# An antibody Fv against a plasmid maintenance toxin

## The starting design

The starting design was an antibody Fv of 222 residues that could not be placed reliably on its target, Plasmid maintenance toxin/Cell growth inhibitor from Glomeromycetes. All structures and binding effects described here were computed, not measured.

Target sequence: MNKLSSRLKKGSWSLSKAPVLRSSILFPNGFPQKGEIYQINFSPSRGKEIKEIHPGLVVSNNIQNEYGHYVIVAPITSTLKRERLFELIISPSFKNGLEKRSKILLNQIRSIDKRRLAKYLGQVEPEVMFEVRKKIDLVLD

Starting Fv: VH: QVQLQESGPGLVAPSQSLSITCTVSGFSLTLYGVNWVRQPPGKGLEWLGMINPQGLTFYNSALKSRLSISKDNSKSQVFLKMNSLHTDDTARYYCARDSQRGMDYWGQGTTVTVSS VL: DIVLTQSPASLSASVGETVTITCRASGNILGLLAWYQQKQGKSPQLLVYYASNLADGVPSRFSGSGSGTQYSLKINSLQPDDFGSYYCQHPTGQPTFGGGTKLEIK

This is the structural model for those sequences.
């Protein structure tokens, strides 16, 4: 969008969607939404092996998620170690689609091209997103 | 121990409907999805569809108009229904657990023959 | 629309030999590729996930590799139990299987 800063005024904002490659099997709600968990390829494209495919939580807002080429995600890793200050323990549930007790790594949020989102796993519970927001605020304090 | 077992009709006439039940044990349908895959005699594997833990269904686009997948979490059962059968639908039908790593456990399959 | 093309469609080999099977994707699949083994008369079994990770219980003589559009399964020191069919598969878009590779004893 040209002149985006001058067009951010309420009522003058014009939004156009980023290209969305994917069928319902990738994005069951049309685009990756905040609170959704995906299997994500975090690997750099220049590595000799693909080693960083694991879950990630979409933490960016739905304006960015619908209209941008990128989403901001927090990696999720399966570990039994204690929760650190910038991490959040999450147990597998019907809703979130995780297979193991895991940690959300809120000090490792990163921008990811939507094409790296490989497979929808589920959604975190709303109370988990509340805690995620608090931890992100803490990281940025 | 994770197990899946298919149960189907064996022989079915053309134009009729096929119903197959996948009974699972050793895992919860609230944590793992289930895929359906078929294999015609002497041919390769064809993915039919899946149902995920939340109950969302996904289908092979070429077959979508004839397929229905559902489940009963409390009975640990997943159901495949296929309408308007043709002789080309003769195959061995498998259910397989869907995990983050792929289809990690498979049933032994059940053969369905579509013949007059 | 991702199409997987396996080659060769069949091959014959002797116990102790090393073989390589390939799977080519019509577009970049970012390493999201699995390999399945199907022994004659048996169900498929997961062999490799994410291009290069061995499933539990799979012997180390199996190895997967590749990136982008080109992927391979290598079997070192073939054993009698390794003969059967091999399928690549990828889970995004419409999940599809490759056409298969039949590995027969020479």
């Amino acid at each position: 969008m040209n002149k985006l800063s001058s067009r951010l005024k309420k009522g003058s904002w014009s939004l156009s969607k980023a290209p969305v490659l994917r069928s319902s099997i990738l994005f069951p709600n049309g685009f990756p939404q905040k609170g959704e968990i995906y299997q994500i390829n975090f690997s750099p494209s220049r590595g000799k092996e693909i080693k960083e495919i694991h879950p990630g939580l979409v933490v960016s807002n739905n304006i960015q998620n619908e209209y941008g080429h990128y989403v901001i995600v927090a990696p999720i890793t399966s570990t039994l170690k204690r929760e650190r200050l910038f991490e959040l323990i999450i147990s597998p549930s019907f809703k979130n689609g995780l297979e193991k007790r895991s940690k959300i790594l809120l000090n490792q949020i990163r921008s990811i091209d939507k094409r790296r989102l490989a497979k929808y796993l589920g959604q975190v519970e709303p109370e988990v997103m509340f805690e995620v927001r608090k931890k992100i605020d803490l990281v940025l304090d | 121990q994770v197990q899946l077992q298919e149960s189907g009709p064996g022989l079915v006439a053309p134009s009729q409907s096929l119903s197959i039940t996948c009974t699972v044990s050793g895992f919860s349908l609230t944590l793992y999805g289930v895929n359906w895959v078929r294999q015609p005699p002497g041919k390769g594997l064809e993915w039919l569809g899946m149902i995920n833990p939340q109950g969302l269904t996904f289908y092979n686009s070429a077959l979508k108009s004839r397929l229905s997948i559902s489940k009963d979490n409390s009975k640990s059962q997943v159901f495949l229904k296929m309408n308007s059968l043709h002789t080309d639908d003769t195959a061995r039908y498998y259910c397989a657990r869907d995990s983050q790593r792929g289809m990690d456990y498979w049933g032994q399959g059940t053969t369905v023959t579509v013949s007059s | 629309d991702i199409v997987l093309t396996q080659s060769p469609a069949s091959l014959s080999a002797s116990v102790g030999e090393t073989v390589t099977i390939t799977c080519r994707a019509s577009g970049n699949i970012l390493g999201l590729l699995a390999w399945y083994q199907q022994k004659q008369g048996k169900s498929p079994q997961l062999l490799v996930y994410y291009a290069s990770n061995l499933a539990d219980g799979v012997p180390s003589r199996f190895s997967g590799s590749g990136s982008g559009t080109q992927y391979s399964l290598k079997i070192n020191s073939l054993q009698p139990d390794d003969f059967g069919s091999y399928y690549c598969q990828h889970p995004t878009g419409q999940p599809t299987f490759g056409g298969g590779t039949k590995l027969e004893i020479k």

The prefixes H: and L: mark the binder's heavy and light chains, and target residues carry no prefix. Numbering runs sequentially along each chain, without an antibody numbering scheme.

## CDR-H1 and CDR-H3

Trial 1 changed H:Tyr32 to His in CDR-H1, and the modelled interaction got stronger. The Fv now took a defined position, with the histidine resting against Glu99 in a target loop. An imidazole may suit an acidic neighbour better than a bulkier phenol does, although there were no dependable tyrosine contacts to compare. This design became the current lead.

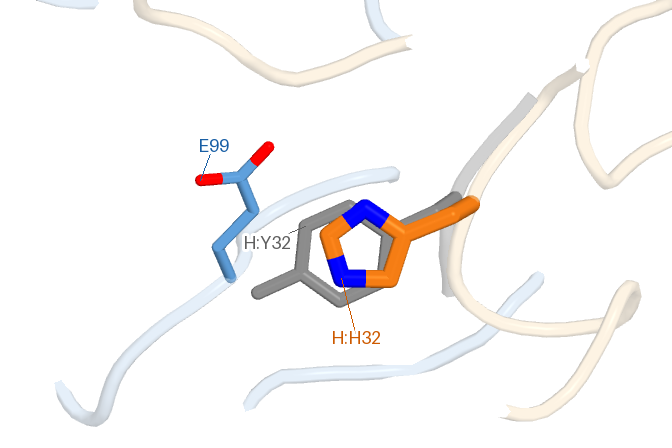
H:Tyr32 to His beside target Glu99, with the old side chain in gray, the new one in orange and the target in blue. Here and below, any dashes link polar atoms that lie close in one sampled model; the description keeps to bonds found in a majority of the models.

Trial 2 shortened H:Gln100 to Asn in CDR-H3, and computed binding went down. Glutamine had made backbone hydrogen bonds to Gln39 and Glu99 and lain against Glu99 and Leu121. Asparagine only touched Gln39, and the CDR-H1 contacts with Ser93 and Glu99 also disappeared. New light-chain contacts with Asn41 and Arg115 did not compensate. The extra methylene of glutamine probably let it span the target's strands and the adjoining loop. H:Gln100 was kept.

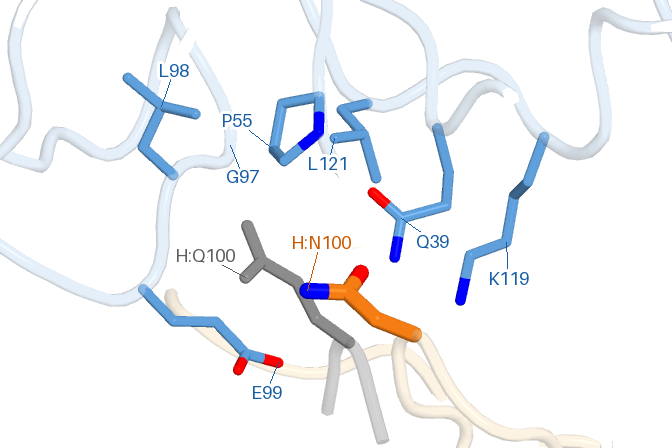
H:Gln100 to Asn among target residues including Gln39, Glu99 and Leu121.

## CDR-L2 and CDR-L3

In trial 3, L:Tyr50 to Ile in CDR-L2 gave a predicted loss. Isoleucine still met Ile53 but could not replace the tyrosine's hydrogen bond to Gln39. The Fv also shifted, gaining contacts with Phe94, Lys119 and Arg115 while losing heavy-chain contacts with Ser93, Lys95 and Glu99. Either the missing hydroxyl or the exchange of a flat ring for a branched side chain could have been responsible. The mutation was dropped.

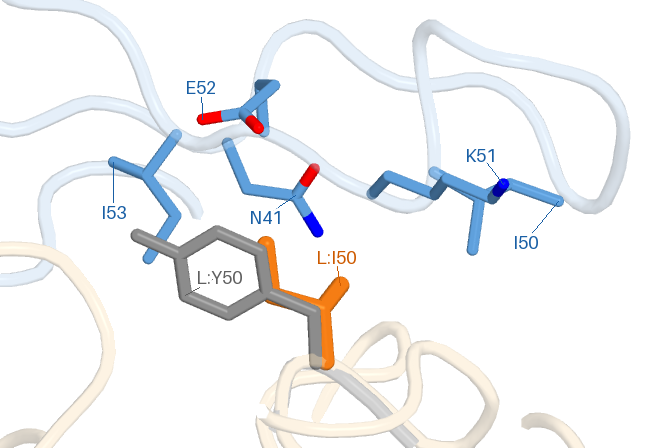
L:Tyr50 to Ile near target Asn41, Lys51 and Ile53, with the old binder laid onto the new pose.

Trial 4, L:Gly93 to Tyr in CDR-L3, left computed binding about the same. Glycine had only grazed Ile25, Leu26 and Ala118, whereas the ring settled against Leu26. That added hydrophobic contact apparently offered little net benefit, and the current lead stayed as it was.

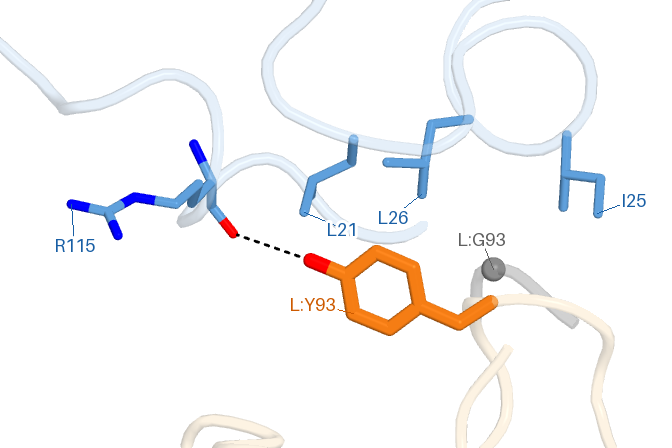
L:Gly93 to Tyr with target Leu21, Ile25, Leu26 and Arg115.

## CDR-H1 opposite Glu99

Trial 5 took H:His32 to Arg, which was predicted to stabilize the complex. Arginine kept the contact with Glu99 and added a salt bridge to it. Histidine is mostly uncharged at neutral pH, so the longer, reliably positive side chain was plausibly a better partner for the carboxylate. Although H:Gln54 lost a hydrogen bond to the Leu121 backbone, this design became the current lead.

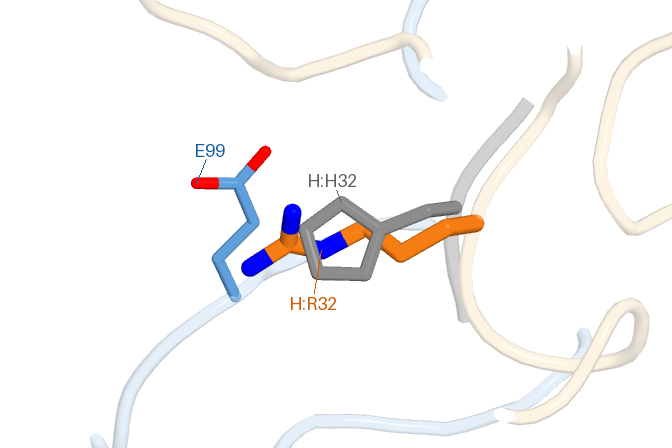
H:His32 to Arg next to target Glu99.

Trial 6 changed H:Arg32 to Ser, and the modelled interaction got much weaker. Serine made no lasting contact with the target, and the backbone hydrogen bond between H:Gln100 and Glu99 vanished along with the salt bridge. New heavy-chain contacts with Ile25 and a restored bond from H:Gln54 to Leu121 did not offset this. Serine was probably too short to hold the Glu99 loop, so arginine stayed.

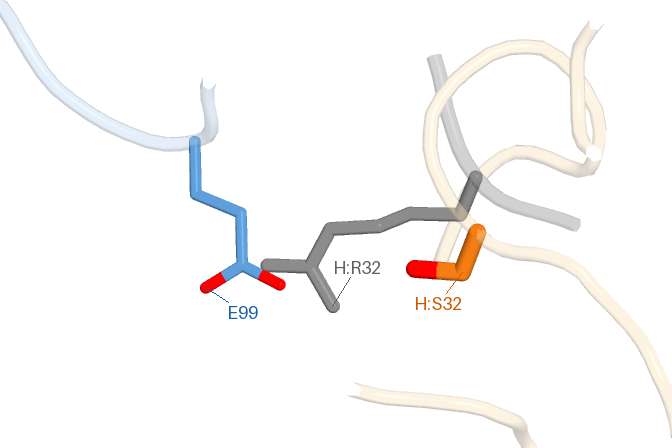
H:Arg32 to Ser, shown with target Glu99.

## CDR-L3 and CDR-H2 around the Lys119 strand

Trial 7, L:Gly93 to Asn, produced a predicted gain. Where glycine had brushed Ile25 and Leu26, asparagine lay against Lys119 and hydrogen-bonded to the backbone of Tyr120. Elsewhere, H:Gln100 gained packing with Gln39 and L:Gln94 with Ile25, while L:Leu32 lost Ala118. Since tyrosine here had changed little, a compact amide able to bond to the strand seemed more useful than bulk. The mutation joined H:Arg32 in the current lead.

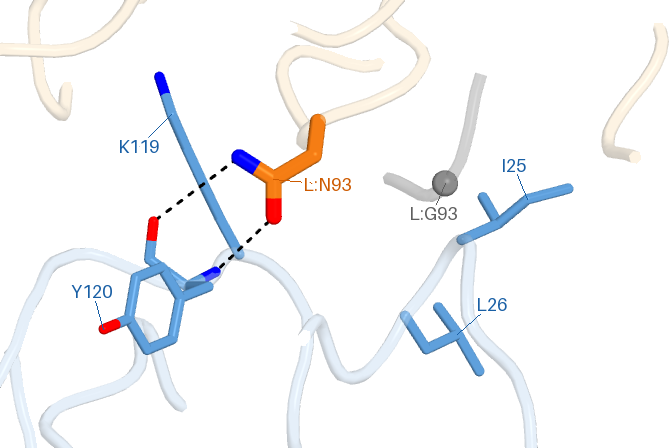
L:Gly93 to Asn with target Ile25, Leu26, Lys119 and Tyr120, the old binder overlaid on the new pose.

In trial 8, H:Pro53 to Tyr in CDR-H2 was predicted to be severely damaging. Proline had scarcely reached Phe94. Tyrosine pressed against Phe94, Lys95, Gly97 and Leu121, with hydrogen bonds to the backbones of all but Phe94. Its neighbour H:Gln54 gained a bond to Tyr120 but lost its bond to the Phe94 backbone and its packing with Lys95. These contacts did not explain so large a loss. Proline may have been holding the loop in a useful shape, and it was retained.

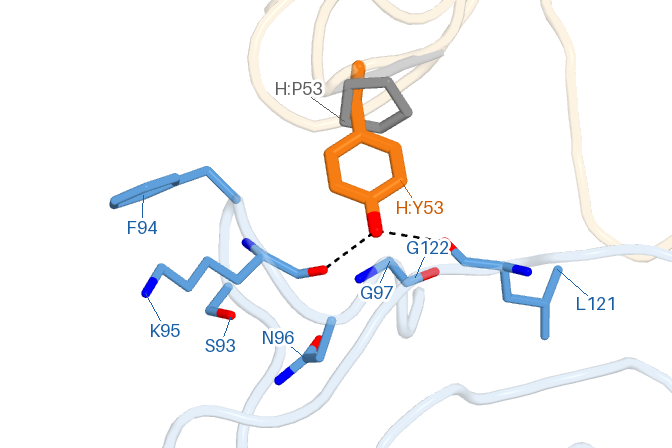
H:Pro53 to Tyr among target residues including Phe94, Lys95, Gly97 and Leu121.

## The light chain near Ile53 and Ala118

Computed binding went down in trial 9, which changed L:Leu32 to Glu in CDR-L1. Both side chains touched Ile53, but glutamate put a charge beside a hydrophobic residue with no salt bridge in return, probably at a cost in desolvation. CDR-L3 also lost packing with Ala118 and Ile25, though L:Asn93 gained a hydrogen bond to the Leu26 backbone. Leucine was kept.

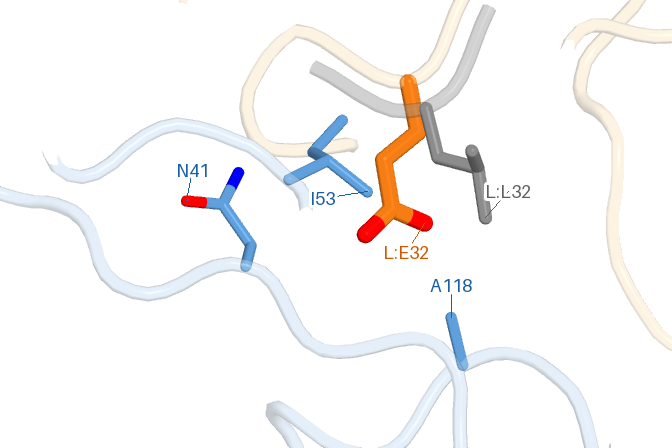
L:Leu32 to Glu with target Asn41, Ile53 and Ala118.

Trial 10, L:Thr92 to Ser in CDR-L3, was predicted to be tolerated, with no clear change. Without threonine's methyl group, the residue left Ala118 and only skimmed Lys119, and L:Gln94 parted from Ile25. New CDR-H2 contacts with Phe94 and a bond from L:Asn93 to the Leu26 backbone may have balanced those losses. The mutation was not carried forward.

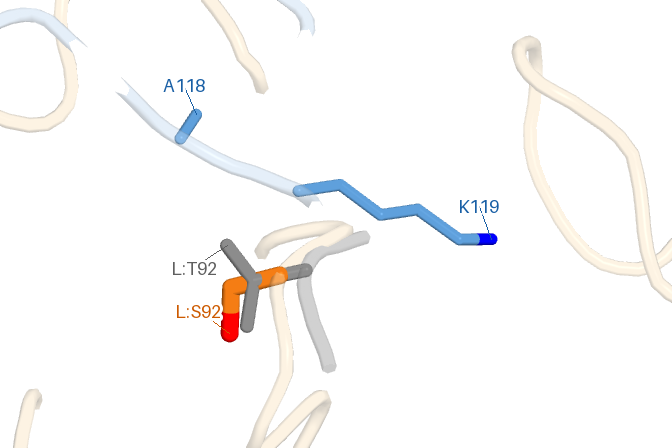
L:Thr92 to Ser beside target Ala118 and Lys119.

Trial 11 changed L:Ser52 to Asp in CDR-L2, and the modelled interaction stayed about level. Neither residue engaged the target consistently, so the added charge evidently found no stable partner. H:Gln54 picked up a contact with Phe94, but the current lead was unchanged.

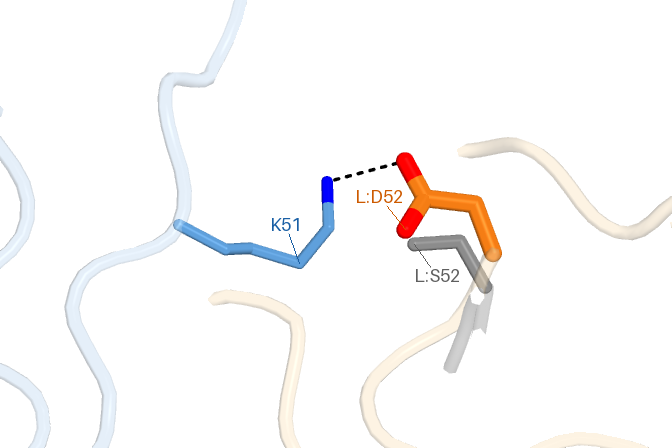
L:Ser52 to Asp, shown with target Lys51.

## CDR-H3 opposite Lys119

Trial 12, H:Asp98 to Ser, brought a large predicted loss. Aspartate had formed a salt bridge with Lys119, whereas serine made only glancing contact with Glu99 and Lys119. The adjacent H:Ser99 also lost its backbone hydrogen bond to Lys119. The charge pair therefore seemed both to attract the lysine and to position it against CDR-H3. Aspartate stayed.

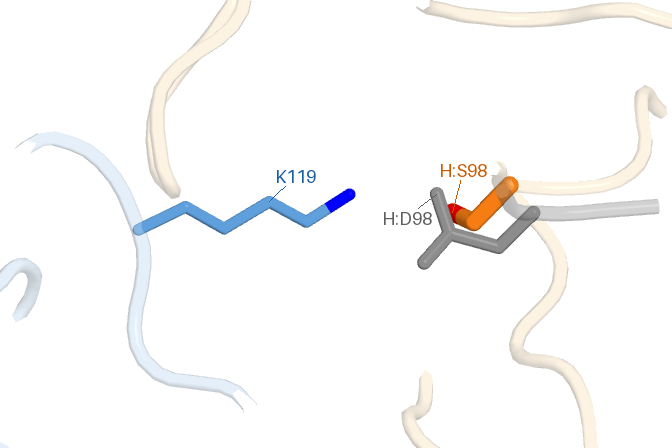
H:Asp98 to Ser next to target Lys119.

## The light chain near Gln39 and Asn41

In trial 13, L:Tyr50 to Phe left computed binding essentially unchanged. The ring still lay against Ile53, the hydrogen bond to Gln39 was gone, and CDR-H2 gained contacts with Phe94. Isoleucine had lost the same bond and fared worse, which suggested that the aromatic ring mattered more than the hydroxyl. The current lead kept tyrosine.

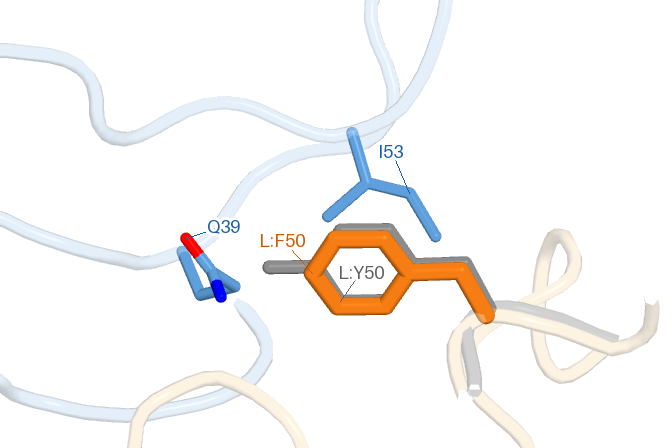
L:Tyr50 to Phe with target Gln39 and Ile53.

Trial 14 changed L:Leu30 to Tyr in CDR-L1 and was predicted to be roughly neutral. Both residues made a backbone hydrogen bond to Asn41 and sat against Asn41 and Arg116, so the larger side chain seemed to add little. Extra contacts from H:Gln54 to Phe94 and from L:Asn93 to Leu26 brought no clear advantage, and leucine was retained.

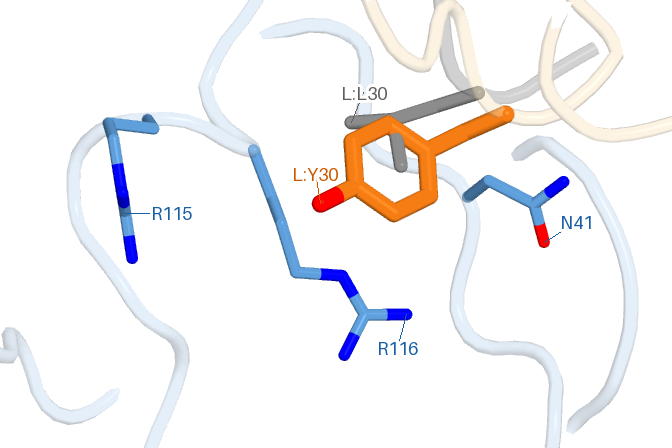
L:Leu30 to Tyr with target Asn41, Arg115 and Arg116.

## The whole interface

The best design overall came from trial 7 and differed from the start by H:Tyr32 to Arg and L:Gly93 to Asn. Its predicted binding was far stronger than that of the starting Fv, and its interface was modelled with confidence.

Final Fv: VH: QVQLQESGPGLVAPSQSLSITCTVSGFSLTLRGVNWVRQPPGKGLEWLGMINPQGLTFYNSALKSRLSISKDNSKSQVFLKMNSLHTDDTARYYCARDSQRGMDYWGQGTTVTVSS VL: DIVLTQSPASLSASVGETVTITCRASGNILGLLAWYQQKQGKSPQLLVYYASNLADGVPSRFSGSGSGTQYSLKINSLQPDDFGSYYCQHPTNQPTFGGGTKLEIK

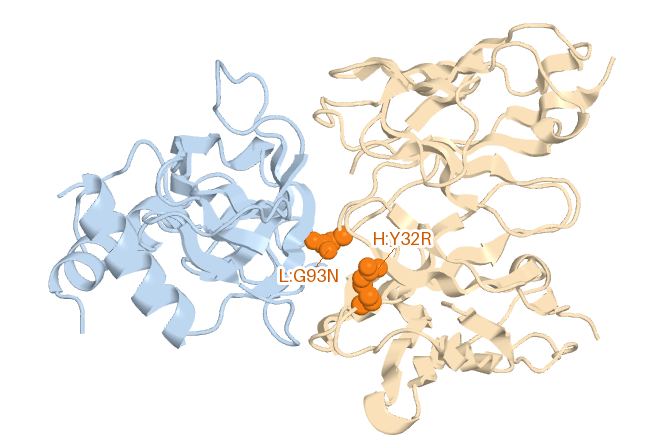
The final complex, with the target in pale blue, the binder in pale orange and the side chains that differ from the start as orange spheres.

The predictions favored complementary charges at two sites: a long, positive side chain at H:32 for target Glu99, and an acidic one at H:98 for target Lys119. They also favored the reach of glutamine at H:100, which contacted Gln39, Glu99 and Leu121, and a small amide at L:93 that bonded to the Tyr120 backbone. Around Ile53, they preferred an aromatic ring at L:50 and hydrophobic leucine at L:32. Positions L:30, L:52 and L:92 each accepted the one substitution tried, without a predicted gain.

The changes to avoid, by these predictions, were replacing either salt-bridge partner with serine, shortening H:Gln100, putting an acid at L:32, trading the L:50 ring for a branched side chain, and exchanging H:Pro53 for a bulky tyrosine, even though it touched more of the target.